The target is bacterial thioredoxin.

Target sequence: MEKISLADLDQKLLSSTFVILDFSSPGCAPCQKIAQGLPALLAELHPAAITAYEVDITREALIASRFFVLGVPTLILFKEGLEIGRFNSLPKTDTIKRLLS

Starting binder: NELLRALKEVMKDYFEWAIKTVDTPEELADRFFKKFNSLAENDPDLPEDDAKRIKKKFKKVFKKAKGKKVSEIKEDLFEAVDEVFDELLQ

Predicted complex (target, then binder):
Amino acid sequence: MEKISLADLDQKLLSSTFVILDFSSPGCAPCQKIAQGLPALLAELHPAAITAYEVDITREALIASRFFVLGVPTLILFKEGLEIGRFNSLPKTDTIKRLLS
Amino acid sequence: NELLRALKEVMKDYFEWAIKTVDTPEELADRFFKKFNSLAENDPDLPEDDAKRIKKKFKKVFKKAKGKKVSEIKEDLFEAVDEVFDELLQ
Repeated sequence: MEKISLADLDQKLLSSTFVILDFSSPGCAPCQKIAQGLPALLAELHPAAITAYEVDITREALIASRFFVLGVPTLILFKEGLEIGRFNSLPKTDTIKRLLS
Repeated sequence: NELLRALKEVMKDYFEWAIKTVDTPEELADRFFKKFNSLAENDPDLPEDDAKRIKKKFKKVFKKAKGKKVSEIKEDLFEAVDEVFDELLQ
């Protein structure tokens, strides 16, 4: 999963109709479970144009602050650069499908 | 209280960035409250009473800011962050 920095944040949020930011930190076991499960979730959503990026909050604290992320794991779903949902665990496919509609 | 200290720093960083992205205090208030309400509704560790006190503080700040330029309220915003978190962290 591609990691992003503050410098490319705005461009990456508009890289697809839907974007997921996966906020994580090194050594976070729940974060690793989300990263492991996210590809399968995205595959179940395949016709939708969803791109996922990883944000390491230990390196990108200002990205975390911009979105009021206080801890990890946090997963935020954007539509055309606007937040439409956030989760502290990997959501079920149906939950995401409802937000995409 | 580790959560409140983290939230204080997040709010300082947020305002430092956000004041550069809006033209009016009204736009800033709309963006801040949308973000803060989302946090308060989704974070089980943030006590509801603490969230209400933060919102009340900033409702007053933005009411006082009506008709001013964003540049004129920067110090008021940071002072409000310090004041409300000093009270909560006592």

All the structures and effects on binding described here came from a structure prediction model, and none from a laboratory test.

## Step 1: L7K+M11H

The starting design was the first reference. In its first helix, L7 rested against the target's L70, and M11 against the target's F68. The L7K+M11H variant was predicted to perform far worse than the reference. It had no reliable pose, probably because polar side chains make poor partners for these two hydrophobic residues.

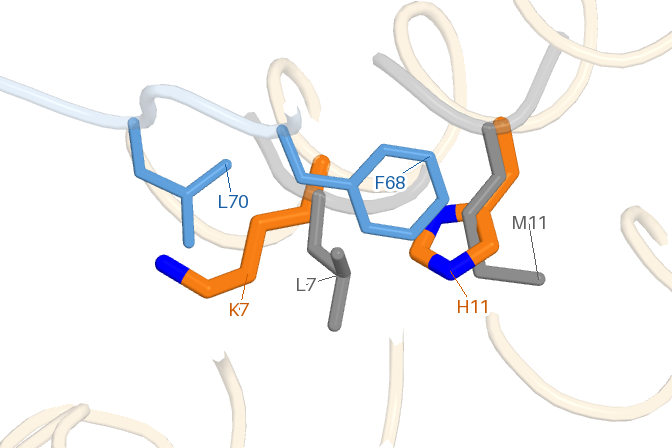
L7K+M11H overlaid on the reference pose, with old side chains in gray, new ones in orange, and target F68 and L70 in blue. Only one of the repeated predictions is pictured each time, with dashes for its possible hydrogen bonds; the text follows the consensus of the predictions, so the two can differ.

## Step 2: V10Y+L39V

Binder V10 touched target S65, F68 and L70, while L39 reached F68 and L70 from helix 2. The computed consequence for complex formation was a large loss. No clear binding mode emerged. Tyrosine may have been too bulky and valine too short, but their effects could not be separated.

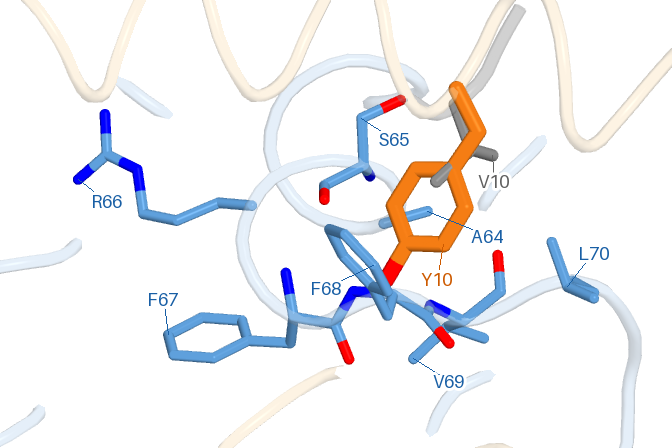
V10Y overlaid on the reference pose, beside target S65, F68 and L70.

## Step 3: L7F+V10I+D13S+F36I

Binder L7, V10 and F36 together covered target F68 and L70, while D13 lay against target L62 and hydrogen-bonded to S65. The modelled interaction lost much of its strength against the reference. With four changes and no dependable pose, the contacts could not identify a cause.

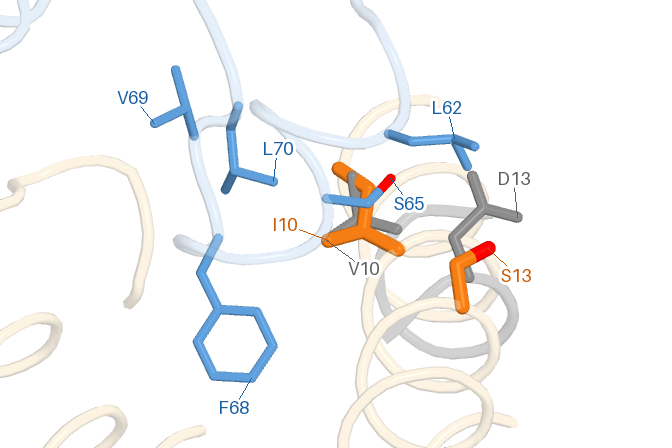
V10I+D13S near target L62, S65, F68 and L70.

## Step 4: L3R+W17Y

Binder L3 grazed target L70, and W17 lay against target R66. With L3R+W17Y, the binder was expected to bind less avidly. Its placement became uncertain. Tryptophan offers arginine a broad aromatic face that tyrosine may not have matched, although the new charge at position 3 could also have mattered.

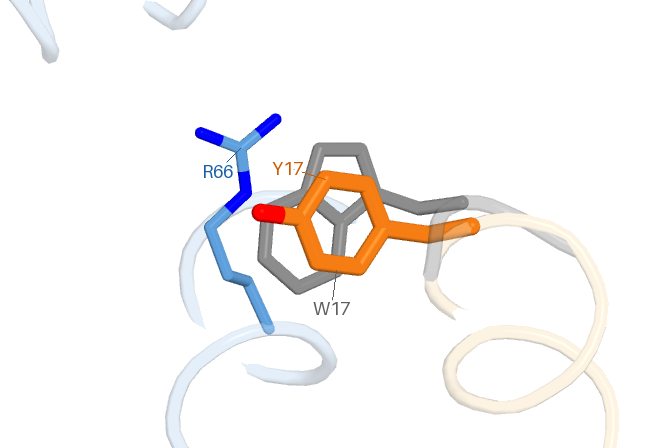
W17Y beside target R66.

## Step 5: K35E+L39V

Binder K35 touched target F68 and formed a salt bridge with E83, while L39 covered target F68 and L70. Following K35E+L39V, the binder was predicted to bind more weakly. There was no trustworthy pose to inspect. Glutamate might have repelled E83, and valine might have loosened the hydrophobic packing.

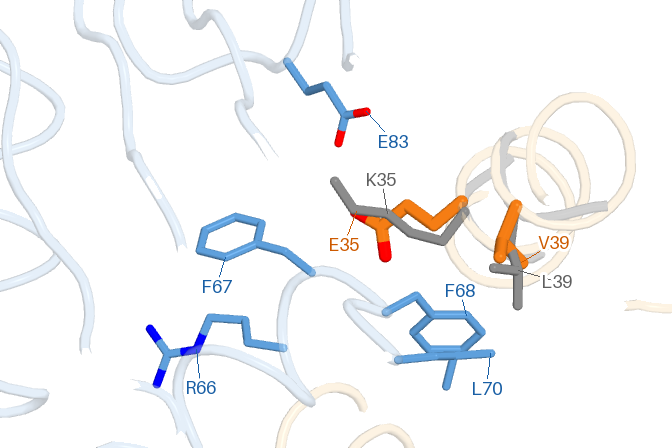
K35E+L39V overlaid on the reference pose, near target F68, L70 and E83.

## Step 6: Y14Q+W17I

Binder Y14 contacted target R66 and F68, and W17 also leaned on R66. The prediction marked this pair as strongly affinity-reducing. The model could not settle on a complex, plausibly because both aromatic rings beside R66 were gone.

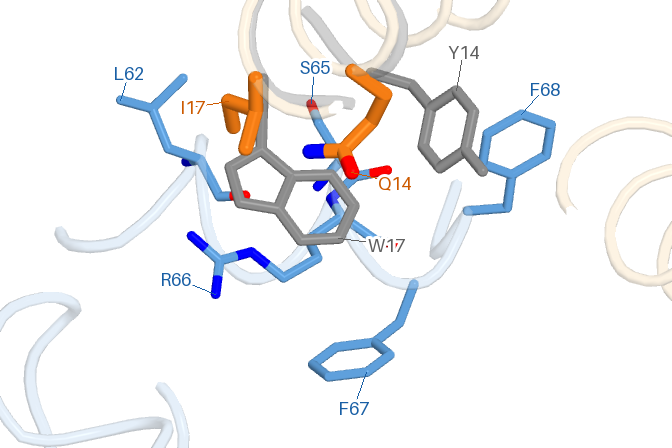
Y14Q+W17I overlaid on the reference pose, near target R66 and F68.

## Step 7: D13S+W17Q

Binder D13 met target L62 and S65, and W17, one helical turn along, met R66. Against the target, this variant performed far worse than the reference in the prediction. No convincing pose remained. Serine may have been too short to replace aspartate, and glutamine lacks tryptophan's packing surface.

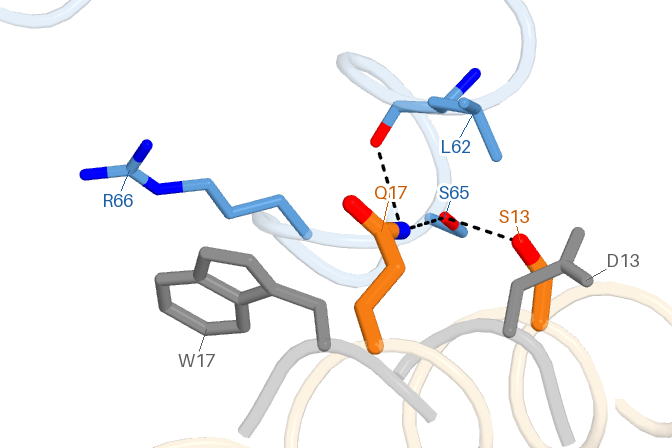
D13S+W17Q with target L62, S65 and R66.

## Step 8: L7V+M11L

Binder L7 sat against target L70, and M11 against target F68. For complex formation, the predicted result was a large loss. The binder could not be placed reliably. Both replacements were hydrophobic, which suggests that length and shape also mattered at one or both positions.

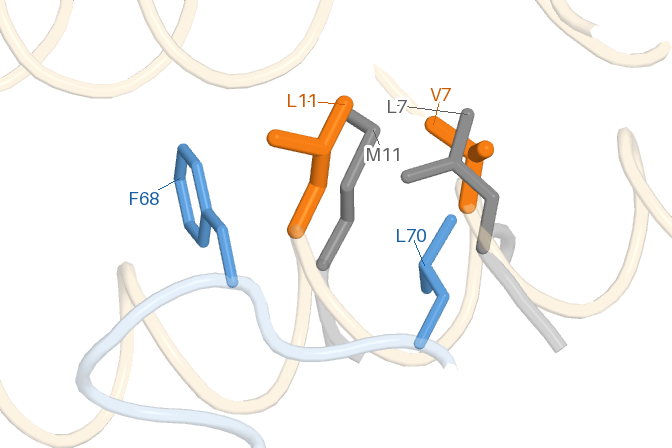
L7V+M11L facing target F68 and L70.

## Step 9: D13N+V81I

Binder D13 touched target L62 and hydrogen-bonded to S65, whereas V81, in helix 4, had no lasting target contact. The modelled interaction gained strength, and this variant became the reference. N13 kept the same contacts and I81 stayed off the interface, so the contacts did not explain the gain. Removing a charge or adjusting the binder's own packing could have contributed.

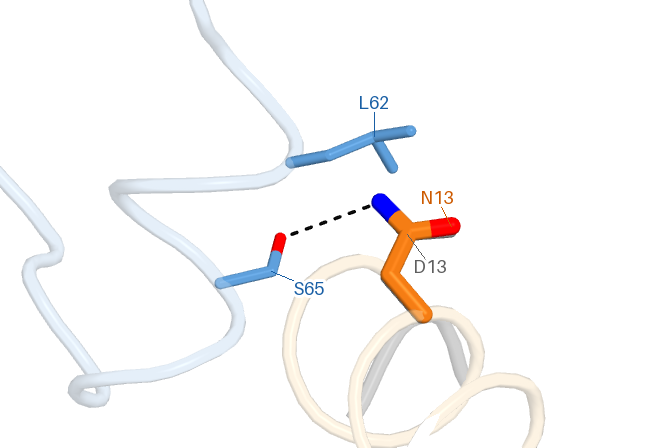
D13N beside target L62 and S65.

## Step 10: V10A+D43E

Binder V10 spanned target S65, F68 and L70, while loop residue D43 only brushed L70. With V10A+D43E, the binder was expected to bind far less avidly. A10 retained only S65, E43 made no steady contact, and binder F36 lost its contact with F68. Alanine probably left a gap in the hydrophobic center of the interface.

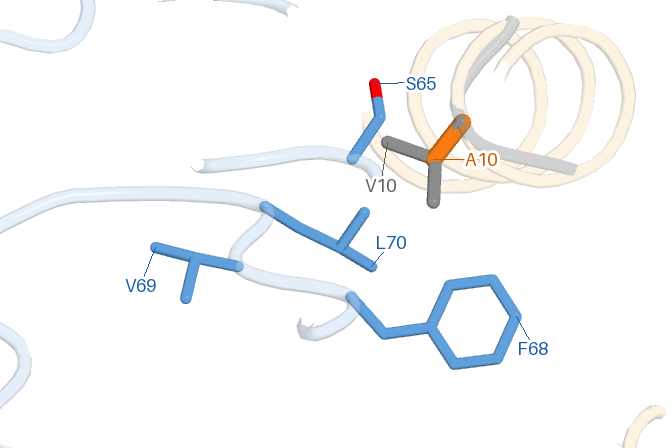
V10A opposite target S65, F68 and L70.

## Step 11: A6K+L39M

Binder A6 scarcely reached target L70, and L39 lay against F68 and L70. Following A6K+L39M, the binder was predicted to bind much more strongly, and it became the reference.

K6 now pressed against L70, and M39 kept both of leucine's partners. Elsewhere, binder S38 gained a hydrogen bond to target R86, and binder N42 a backbone hydrogen bond to target N88. Lysine's long hydrocarbon stem may have covered L70 better, while flexible methionine may have let helix 2 settle against the target. Neither change was tested alone.

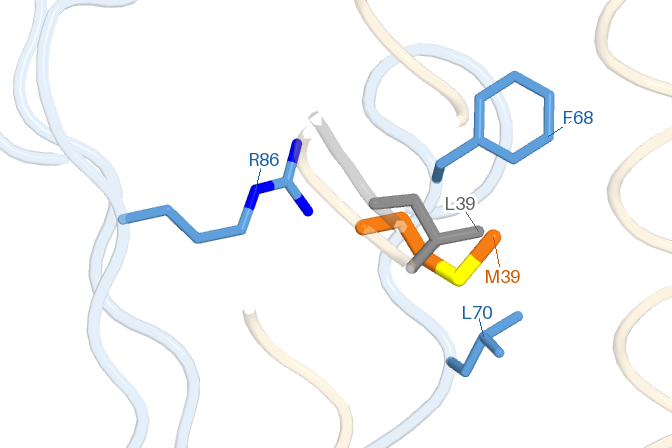
L39M near target F68, L70 and R86.

## Step 12: Y14W+S38Y+M39V+N42D

Binder Y14 touched target R66 and F68, and M39 touched F68 and L70. Binder S38 hydrogen-bonded to target E83 and R86, while N42 contacted R86, F87 and N88. The combination was computed to reduce affinity.

W14 added a hydrogen bond to the R66 backbone, and V39 kept its partners. However, Y38 merely leaned on E83, and D42 only grazed R86. Binder K35 regained its salt bridge with E83 but sat near the like-charged R86. Losing the hydrogen bonds at positions 38 and 42 probably outweighed the additions.

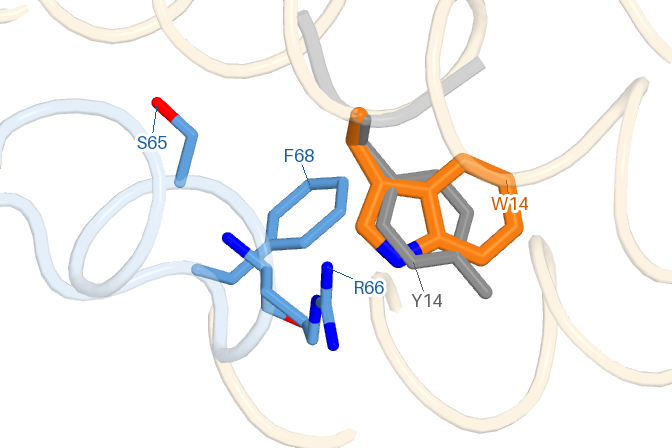
Y14W with target S65, R66 and F68.

## Step 13: N13D+N42D

Binder N13 contacted target L62 and S65. Binder N42 lay against target R86 and F87, with a backbone hydrogen bond to N88. The N13D+N42D variant was predicted to perform worse than the reference. Only the F87 contact disappeared, so the contacts explained little. One possibility is that charged aspartates cost more than neutral amides to pull out of water.

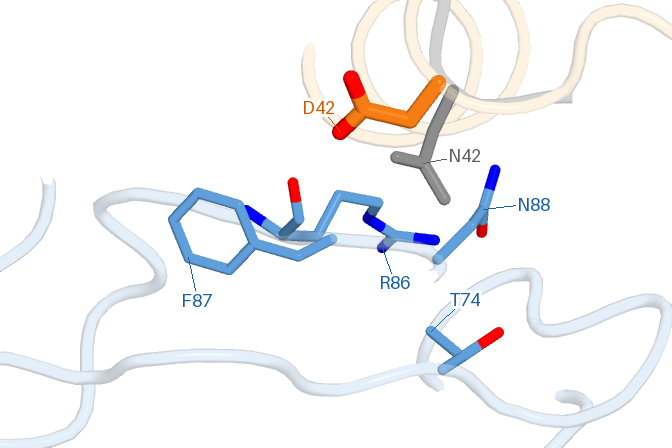
N42D near target R86, F87 and N88.

## Step 14: V10I+Y14F+E16D+K35N

Binder V10 touched target S65, F68 and L70, Y14 touched R66 and F68, and K35 touched F68. Binder E16 had no regular target partner. The predicted consequence for complex formation was a gain, making this the reference.

I10 and F14 kept the earlier contacts, and D16 stayed uninvolved. N35 retained F68 and added a hydrogen bond to the R66 backbone, while binder D43 settled against L70. That bond and fuller packing may have helped, though no change was isolated. V10I had also appeared in step 3, a reminder that a losing combination can contain an acceptable change.

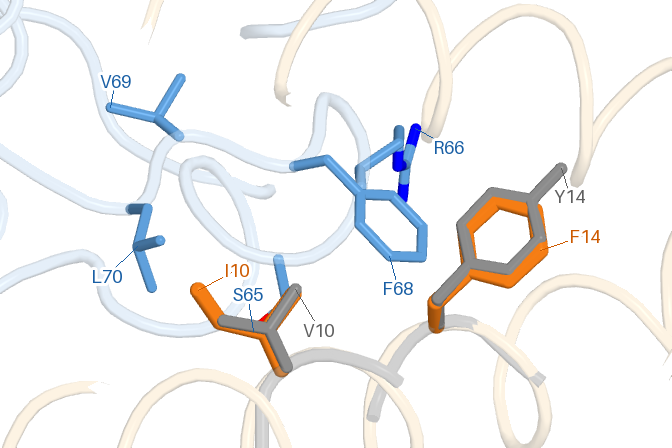
V10I+Y14F beside target S65, R66, F68 and L70.

## Step 15: I10G+P44R

Binder I10 covered target S65, F68 and L70, and loop residue P44 skimmed target N88. The computed interaction lost a great deal of strength against the reference. G10 hardly reached S65 or F68, R44 found no stable partner, and binder K6 and D43 both lost L70. As with alanine, removing bulk probably hollowed out the interface, and glycine may also have destabilized the helix.

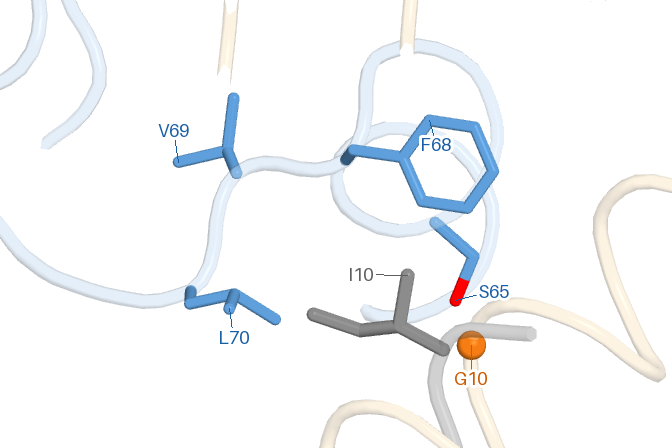
I10G opposite target S65, F68 and L70.

## Step 16: L3A+F32L+S38D+D43E

Binder L3 and D43 rested on target L70, F32 rested on F68, and S38 hydrogen-bonded to E83 and R86. With these changes, the binder was expected to bind less avidly.

L32 and E43 kept their contacts, but A3 barely reached L70, and D38 lost serine's hydrogen bonds while placing a negative charge beside E83. Binder K34 gained a hydrogen bond to the E83 backbone, while K6 lost one to the L70 backbone. Charge repulsion and thinner coverage of L70 were plausible causes.

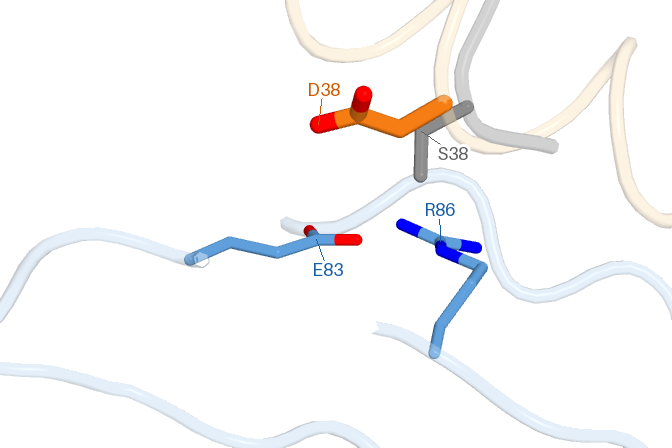
S38D beside target E83 and R86.

## What the predictions favored

The best design came from step 14 and was predicted to bind far better than the start. It carried A6K+V10I+D13N+Y14F+E16D+K35N+L39M+V81I.

Final binder: NELLRKLKEIMKNFFDWAIKTVDTPEELADRFFKNFNSMAENDPDLPEDDAKRIKKKFKKVFKKAKGKKVSEIKEDLFEAIDEVFDELLQ

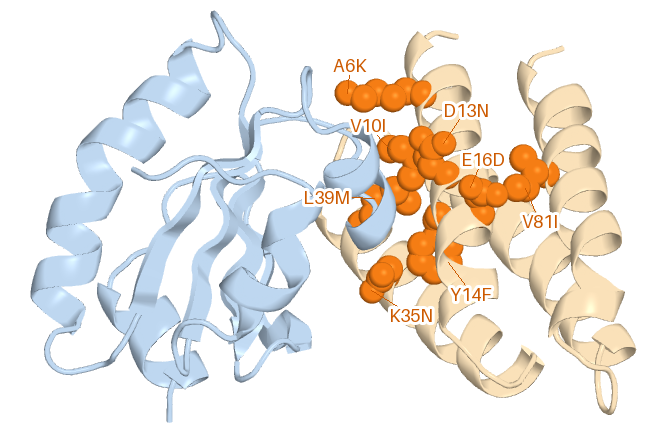
The final complex, with the target in pale blue, the binder in pale orange, and side chains that differ from the start as orange spheres.

The predictions favored close hydrophobic packing around target F68 and L70, supplied by binder L3, L7, I10, M11, F32, F36 and M39, with K6 and D43 also covering L70. Position 10 suited valine or isoleucine, and the best designs kept aromatic rings at 14 and 17 against target R66. Around this center, neutral hydrogen-bonding residues were favored: binder N13 for target S65, N35 for the R66 backbone, S38 for E83 and R86, and N42 near R86 and N88.

The predictions argued against glycine, alanine or tyrosine at binder position 10, polar residues at 7 and 11, valine at 39, replacing W17, and acidic residues at 13, 35, 38 or 42. All of these were tried alongside other changes, so each preference remains an inference.